Point mutations in a minibinder against a bacterial DUF5615 domain-containing protein

The target is a bacterial DUF5615 domain-containing protein.

Target sequence: MIKFLADENFNNQIVRGILRQNPDIDLVRVQDVNLSGFDDPTVLDWAAKQERIVLTHDVATMITFAYQRIQVGLSMPGLFEVSRRVPVGLAIEEIILIAECSLEGEWEGQVRFLPLR

Starting minibinder sequence: NIFVPVVPYEEVKDHIDKEPGPLQFEKHEKGNNIVILAVKDDYVVFMVYPKSYNLSDDEIKKIVEKSVEEVKKSQ

Structure prediction before any mutation:
């Protein structure tokens, strides 16, 4: 099953909802792993070494640094940007579906905007 | 060199507050880097460069416009 890292400002209601509906999903938050206040490149590097897909609401800066990793040939297991306008229930359902249905490595080098359609 | 990914506006329209059309951009200072989110025509541009490059707004706009034109030519 693929693993996630939620960015520090990622909506905690989404995180709690995911883990309530499927407690087997491996999702940790930046604050849970002592990365609070670290810059985006450091967070992305840690996520890559842990083989974790990043969940974020930050369309401007986190995404740009993710693209930079890809461009220079560094590992980037995946990044999903979730609009703050997406209802919490829909975001929970979609992330759970992705976690349950994705192959390992399927999202390598991809920046995707949720919902996927 | 300056890395400048370009993505169709339609892919990100629900995630940004900017409209397609004349060039607009926002600038973010992150540590020793400048991060630019720009929209020009129906494209979105993500750009990051070292703050030490000290690019003016006019230089930023030229880079964005050139990058969008490169994508249009490759279509």
């Amino acid at each position: 099953m693929i693993k996630f890292l939620a960015d520090e400002n990622f909506n905690n209601q989404i995180v709690r909802g995911i883990l309530r509906q499927n407690p087997d999903i491996d999702l940790v938050r930046v604050q849970d792993v002592n990365l609070s206040g670290f810059d985006d490149p450091t967070v992305l590097d840690w996520a890559a070494k842990q083989e974790r897909i990043v969940l974020t609401h930050d369309v401007a800066t986190m995404i740009t640094f993710a693209y930079q990793r890809i461009q220079v040939g560094l590992s980037m297991p995946g990044l999903f940007e979730v609009s703050r306008r997406v209802p919490v229930g829909l975001a929970i359902e979609e992330i759970i579906l992705i976690a349950e249905c994705s192959l390992e490595g399927e999202w390598e080098g991809q920046v995707r905007f949720l919902p996927l359609r | 060199n300056i890395f400048v990914p370009v993505v169709p506006y339609e892919e990100v329209k629900d995630h940004i507050d900017k409209e397609p059309g004349p060039l607009q951009f926002e600038k973010h200072e992150k540590g020793n880097n400048i991060v630019i989110l720009a929209v020009k025509d129906d494209y979105v541009v993500f750009m990051v460069y070292p703050k030490s490059y000290n690019l003016s707004d006019d230089e930023i706009k030229k880079i964005v416009e050139k990058s969008v034109e490169e994508v249009k030519k490759s279509q």

All structures and effects described here are computed, with each outcome resting on a prediction of the interface rather than on an experiment.

The first variant, F46D, is predicted to be strongly damaging. In the starting design, F46 lies on the binder's fourth strand and packs against target V59, I63, T64 and Y67. With aspartate there, no reliable arrangement of the complex emerges. The likely cause is that a short, charged side chain cannot cover this largely nonpolar patch and is costly to shield from water. The starting sequence remains the working design.

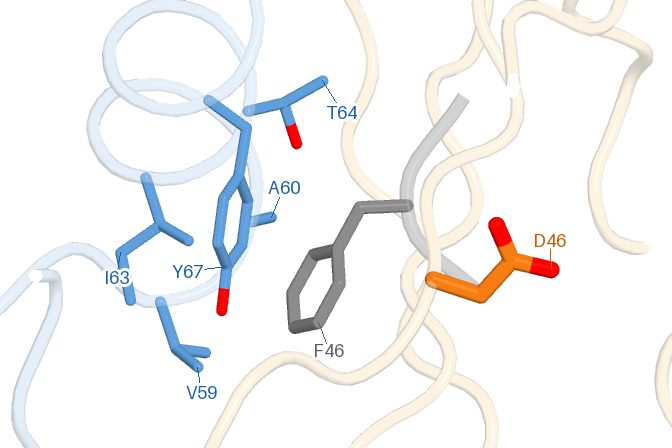
F46D, overlaid on the earlier design's pose near target V59, I63, T64 and Y67, with the old side chain in gray, the new one in orange and target residues in blue. Only one of the repeated predictions is pictured each time, with dashes for its possible hydrogen bonds; some don't hold up in repeat predictions, and the text doesn't count them.

V48L, further along the same strand, is computed to be favorable. Valine touches target T64, F65 and Q68, whereas leucine keeps only F65 and Q68. Elsewhere, binder I16 gains a backbone hydrogen bond to target R85. The longer nonpolar side chain may fit better against the F65 ring, although the distant bond could also contribute. V48L enters the working design.

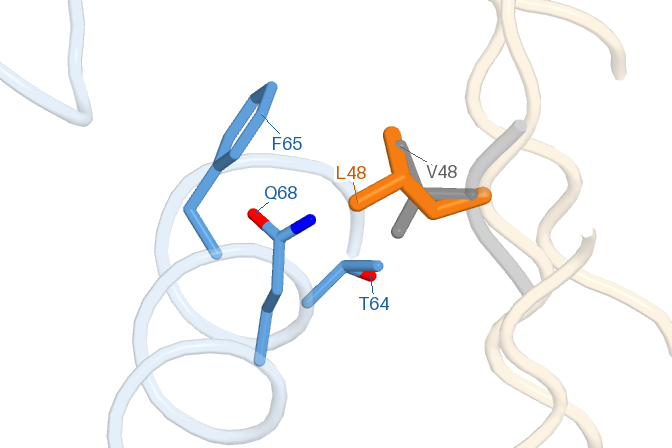
V48L beside target T64, F65 and Q68.

H15L is predicted to be strongly deleterious. This histidine, in the binder's first helix, hydrogen bonds to target E81 and to the backbone of S83 and L114, while resting against E81, V82, S83 and F113. The leucine variant cannot be placed on the target with confidence. Its side chain has no polar atoms, which suggests that nonpolar bulk alone is insufficient here. H15 is retained.

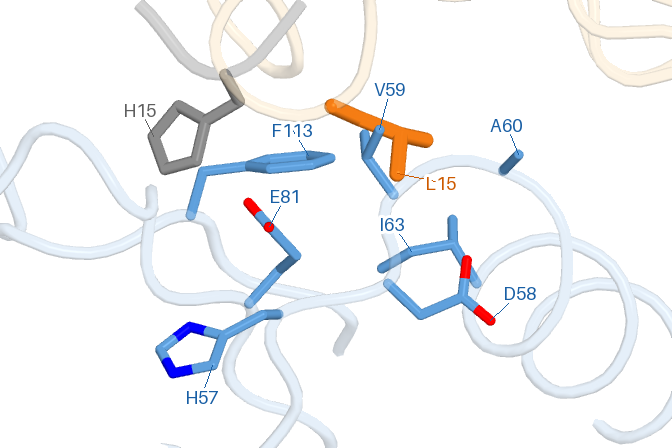
H15L, overlaid on the earlier design's pose, with target H57, D58, V59, E81 and F113 among the residues drawn.

On the second strand, H28M is computed to be unfavorable. Histidine sits against target T61, while methionine contacts A60 instead. Binder L48 picks up target T64, but binder V7, V35 and F46 lose touch with target Y67, F65 and V59, respectively. A flexible side chain in place of the flat, polar ring may seat the binder's strands less well. The mutation is dropped.

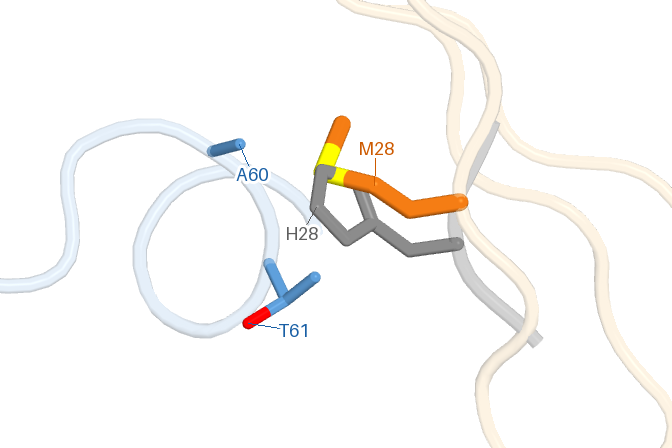
H28M near target A60 and T61.

The prediction for V35F, on the third strand, is damaging. Both side chains meet target T61, T64 and F65, so the changes lie around them. Binder K30 gains a salt bridge to target D40, and binder F3 and L37 reach target T64 and V59. However, binder I16, H28 and K30 lose their packing on target V59, T61 and F65. The bulky ring appears to displace its neighbors, at a cost the new contacts do not repay. Valine stays.

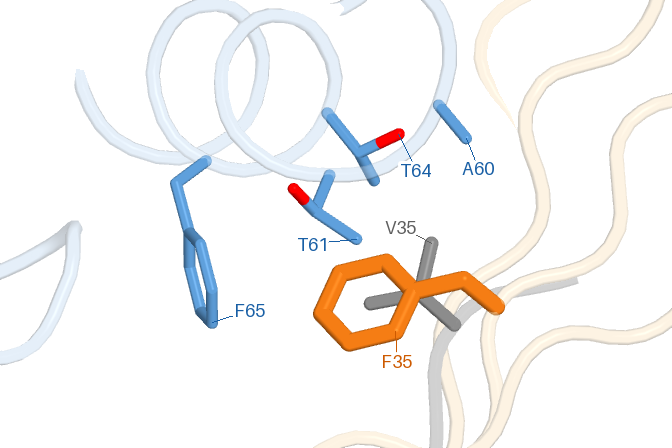
V35F with target A60, T61, T64 and F65.

V12L, in the first helix, is predicted to be beneficial. Valine and leucine each pack against target F113. Binder L48 now touches target T64, while binder H15 loses its hydrogen bond to the target S83 backbone and binder K30 leaves target F65. These mixed shifts do not explain the gain, but leucine may cover the F113 ring more fully and generally suits a helix better than valine. The working design becomes V48L+V12L.

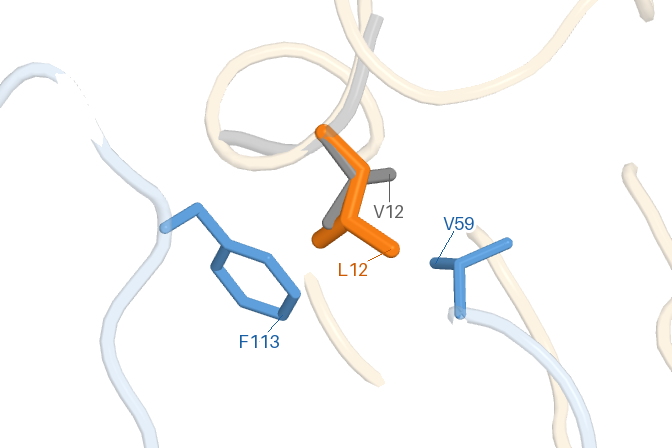
V12L next to target V59 and F113.

On the first strand, P5K is predicted to be advantageous. Lysine preserves proline's contact with target Y67. Binder F3 gains target T64 and binder K30 recovers target F65, while binder V7 and L48 lose target Y67 and T64. Lysine could lay its long chain along the tyrosine and bring a positive charge near the ring, and removing proline also frees the strand's backbone. The working design is now V48L+V12L+P5K.

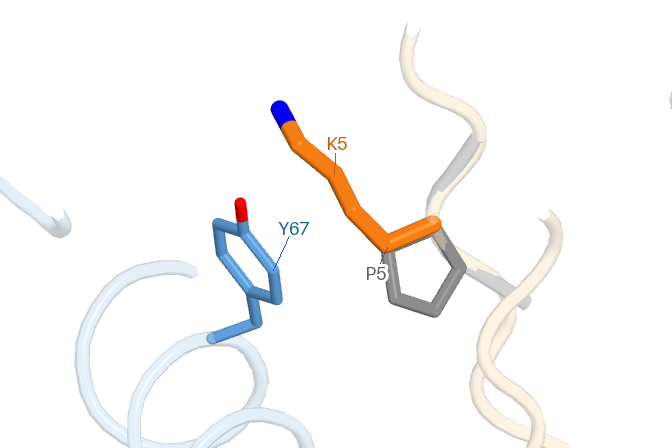
P5K alongside target Y67.

K5I is computed to be unfavorable. Isoleucine still packs against target Y67, and nothing changes elsewhere, so the contacts offer no explanation. Lysine's reach or charge may matter more beside this ring than added hydrophobicity. The working design keeps K5.

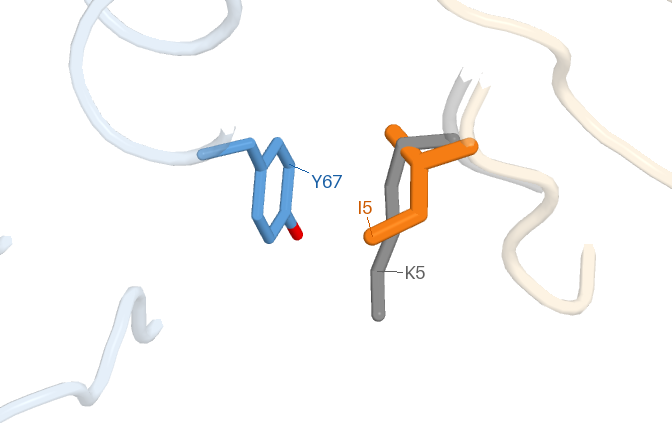
K5I alongside target Y67.

For L12F, the predicted effect is strongly deleterious. Phenylalanine maintains the contact with target F113 and extends to V59, and binder V7 regains target Y67. Nearby, however, binder H15 loses its packing against target E81 and its hydrogen bond to the L114 backbone. The larger ring probably pushes this histidine out of position, so a bigger side chain is no simple gain. Leucine is kept.

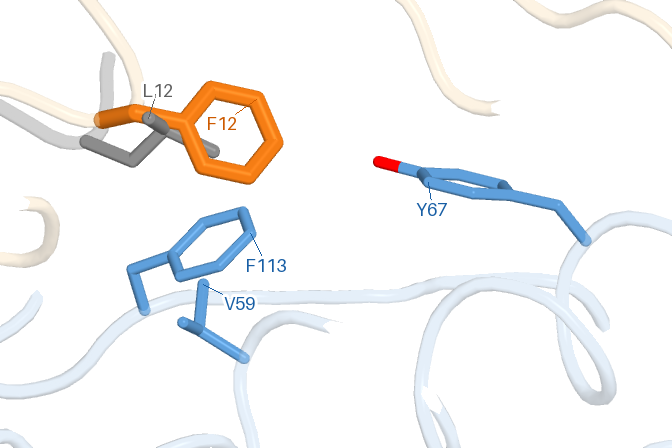
L12F among target V59, Y67 and F113.

F46Y is predicted to be tolerated, with no clear change. Tyrosine keeps phenylalanine's packing on target I63, T64 and Y67, adds A60 and hydrogen bonds to the V59 backbone. Binder L48 also regains target T64. Taken with F46D, this suggests that the shared aromatic ring does the work, while the hydroxyl's bond may only repay the cost of leaving water. F46 stays in the working design.

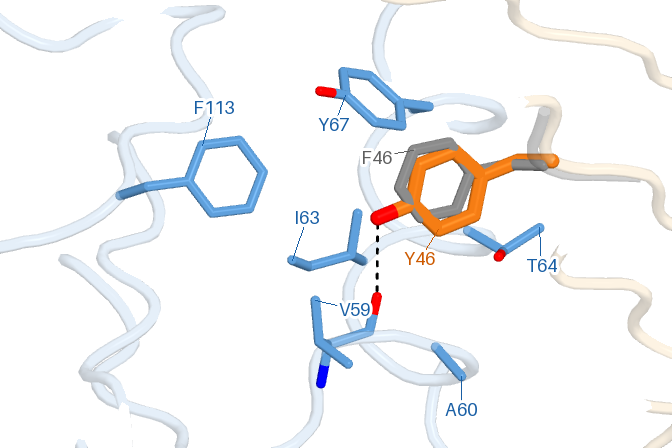
F46Y with target V59, A60, I63, T64, Y67 and F113.

I16V, in the loop after the first helix, is predicted to be neutral. Isoleucine packs against target V59 and makes a backbone hydrogen bond to R85, whereas valine only grazes both residues. These contacts therefore seem to contribute little in this setting. The mutation is not adopted.

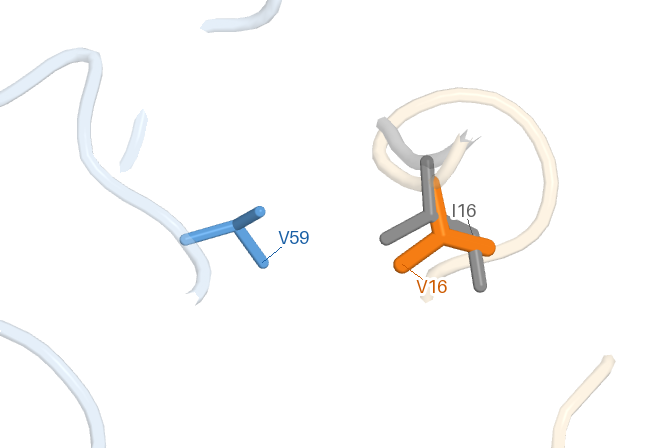
I16V near target V59.

K5V is predicted to be damaging. Valine, like lysine, contacts target Y67, so the contacts again leave the difference unexplained. Valine and isoleucine are both uncharged and branched close to the backbone, and their similar outcomes support a preference for a long or positively charged side chain. Lysine remains.

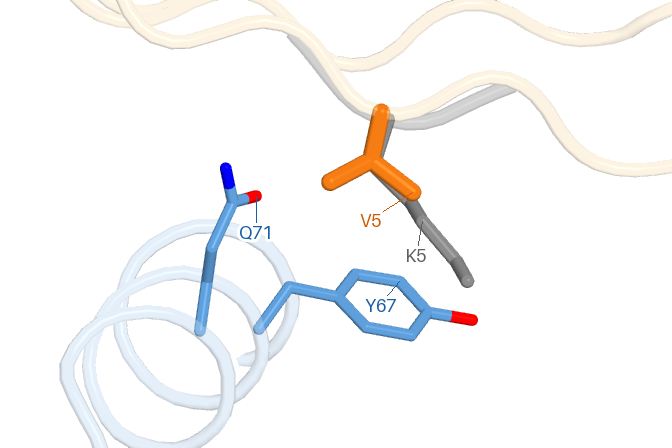
K5V near target Y67 and Q71.

A neutral effect is computed for K30R, on the second strand. Arginine lies against target T61 and F65 just as lysine does. Both offer a long aliphatic stem with a positive tip, which plausibly makes them interchangeable here. The working design is unchanged.

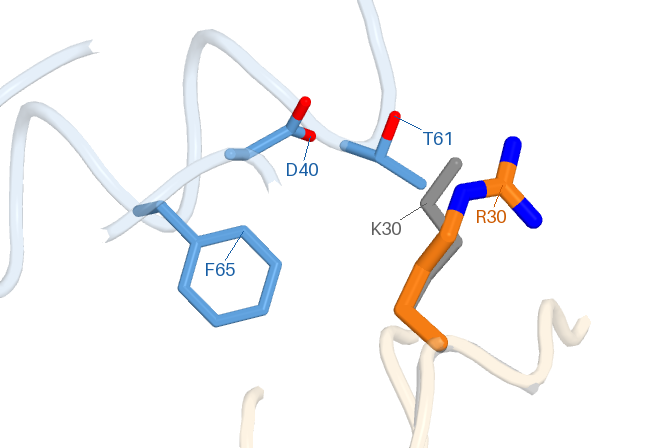
K30R with target D40, T61 and F65.

V4I is predicted to be tolerated, without gain or loss. Either side chain at this first-strand position only brushes target Q71, so the added carbon probably has little to act on. Valine is retained.

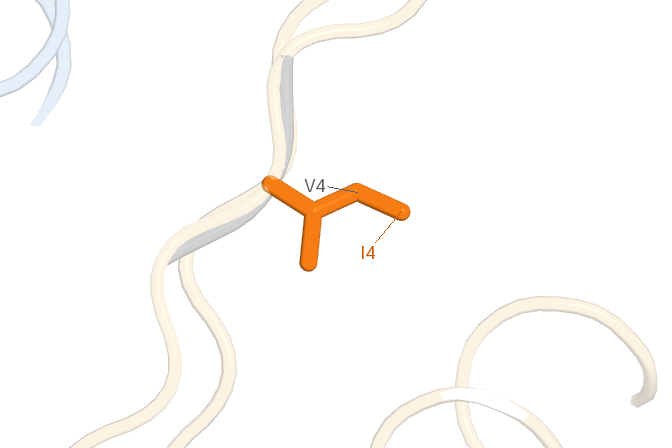
V4I, with no target residue close enough to be drawn.

K30H is predicted to be neutral. Histidine keeps lysine's contact with target F65, gives up T61, and instead packs against D39 and D40 with a hydrogen bond to the D40 backbone. The new contacts may balance the lost one, and a fixed positive charge seems unnecessary. K30 is left in place.

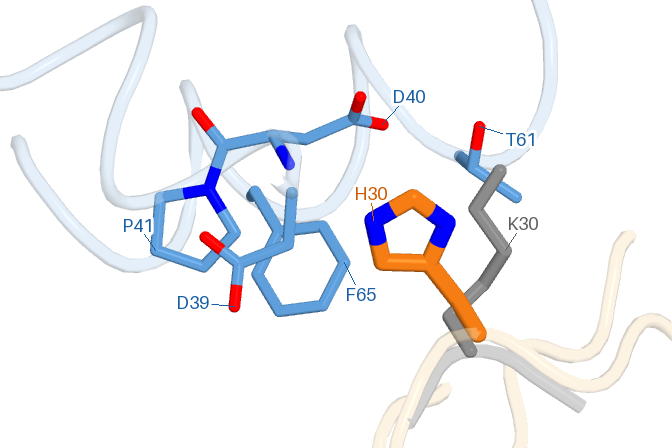
K30H with target D39, D40, P41, T61 and F65.

H15Y is computed to be strongly unfavorable. Tyrosine retains the packing on target E81, S83 and F113 and the hydrogen bond to the L114 backbone, and binder V7 gains target Y67. It loses histidine's hydrogen bond to E81 and its packing against L114. Together with H15L, this points to a need for histidine's compact ring and well-placed nitrogens, which neither replacement supplies. The working design keeps H15.

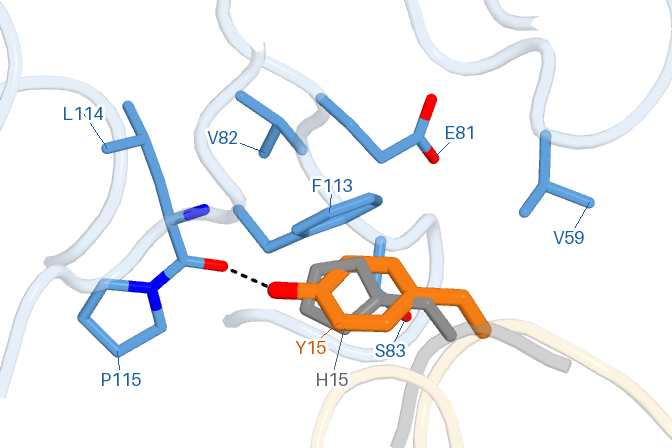
H15Y among target E81, V82, S83, F113 and L114.

On the second strand, E26D is predicted to be tolerated, with essentially no effect. Glutamate makes only marginal contact with target A60, and the shorter aspartate has no consistent partner on the target. The position appears peripheral, and the mutation is not carried forward.

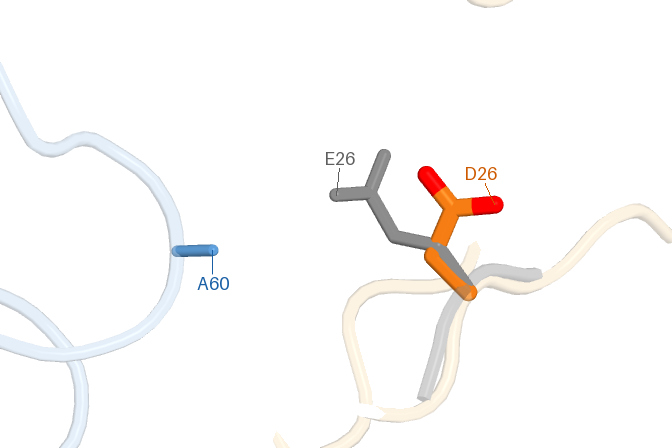
E26D near target A60.

L12E is predicted to be strongly damaging. Glutamate still touches target F113, but binder D14 loses its backbone hydrogen bond to target S83. A carboxylate is a poor partner for a phenylalanine ring, and placing it there may unsettle the neighboring part of the helix. L12 is retained.

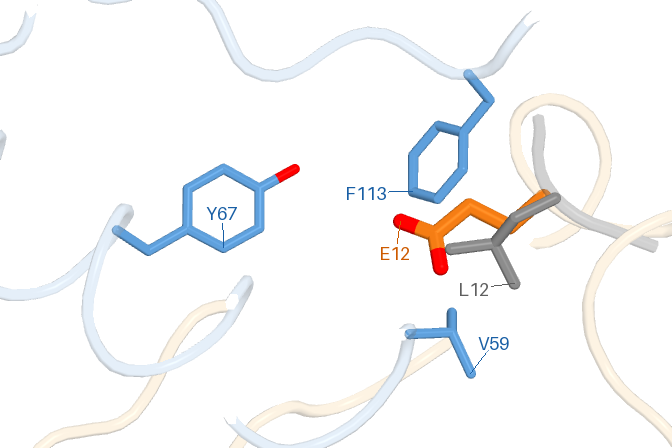
L12E among target V59, Y67 and F113.

D14N, in the first helix, is predicted to be neutral. Aspartate and asparagine both make the backbone hydrogen bond to target S83. A bond made through the main chain need not depend on side-chain charge, which probably accounts for the result. D14 stays.

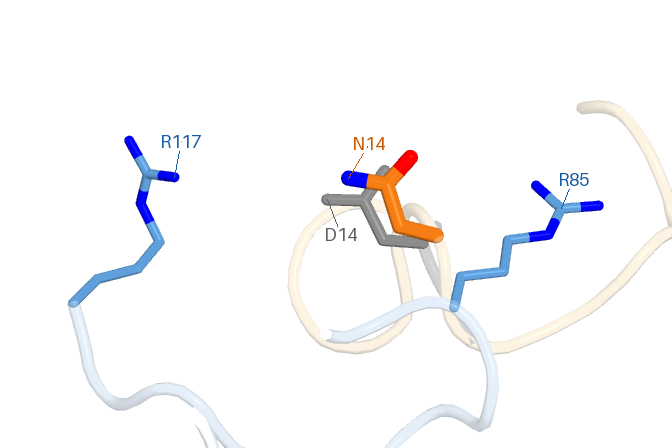
D14N near target R85 and R117.

The best design overall is V48L+V12L+P5K. It is computed to be far more favorable than the starting design, and its interface is predicted with confidence.

Final minibinder sequence: NIFVKVVPYEELKDHIDKEPGPLQFEKHEKGNNIVILAVKDDYVVFMLYPKSYNLSDDEIKKIVEKSVEEVKKSQ

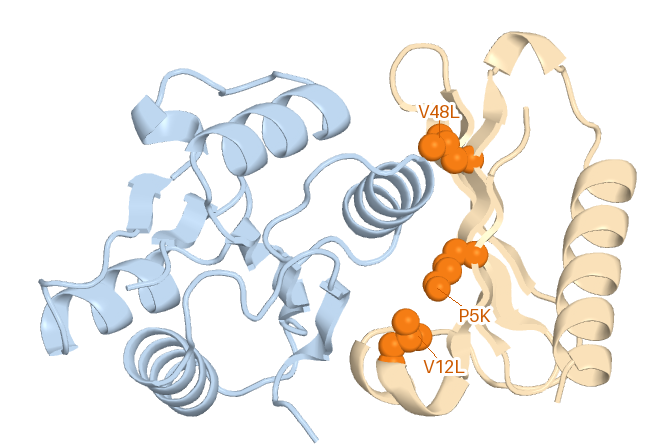
The final complex, with the target in pale blue, the binder in pale orange and the side chains that differ from the start as orange spheres.

The predictions favor a binder that engages two neighboring regions of this target. Around target E81, S83, F113 and L114, they favor histidine at binder position 15, hydrogen bonded to E81 and the L114 backbone, over leucine or tyrosine. Position 12 does best with a medium-sized aliphatic side chain against F113: leucine improves on valine, while the bulk of phenylalanine and the charge of glutamate are both strongly disfavored.

Along the target's helical surface from A60 to Q71, the predictions favor an aromatic ring at binder position 46, either phenylalanine or tyrosine, against I63, T64 and Y67. They prefer leucine to valine at position 48 beside target F65 and Q68, compact valine to phenylalanine at 35, and histidine to methionine at 28. Beside target Y67, lysine at position 5 is preferred to proline, isoleucine and valine. Binder F3 and L37 also contact this surface but are untested, and positions 4, 14, 16, 26 and 30 accept the substitutions tried without benefit. The changes to avoid, by these predictions, are acidic side chains on the nonpolar patches, large rings where an aliphatic residue already fits, and loss of the polar fit of binder H15.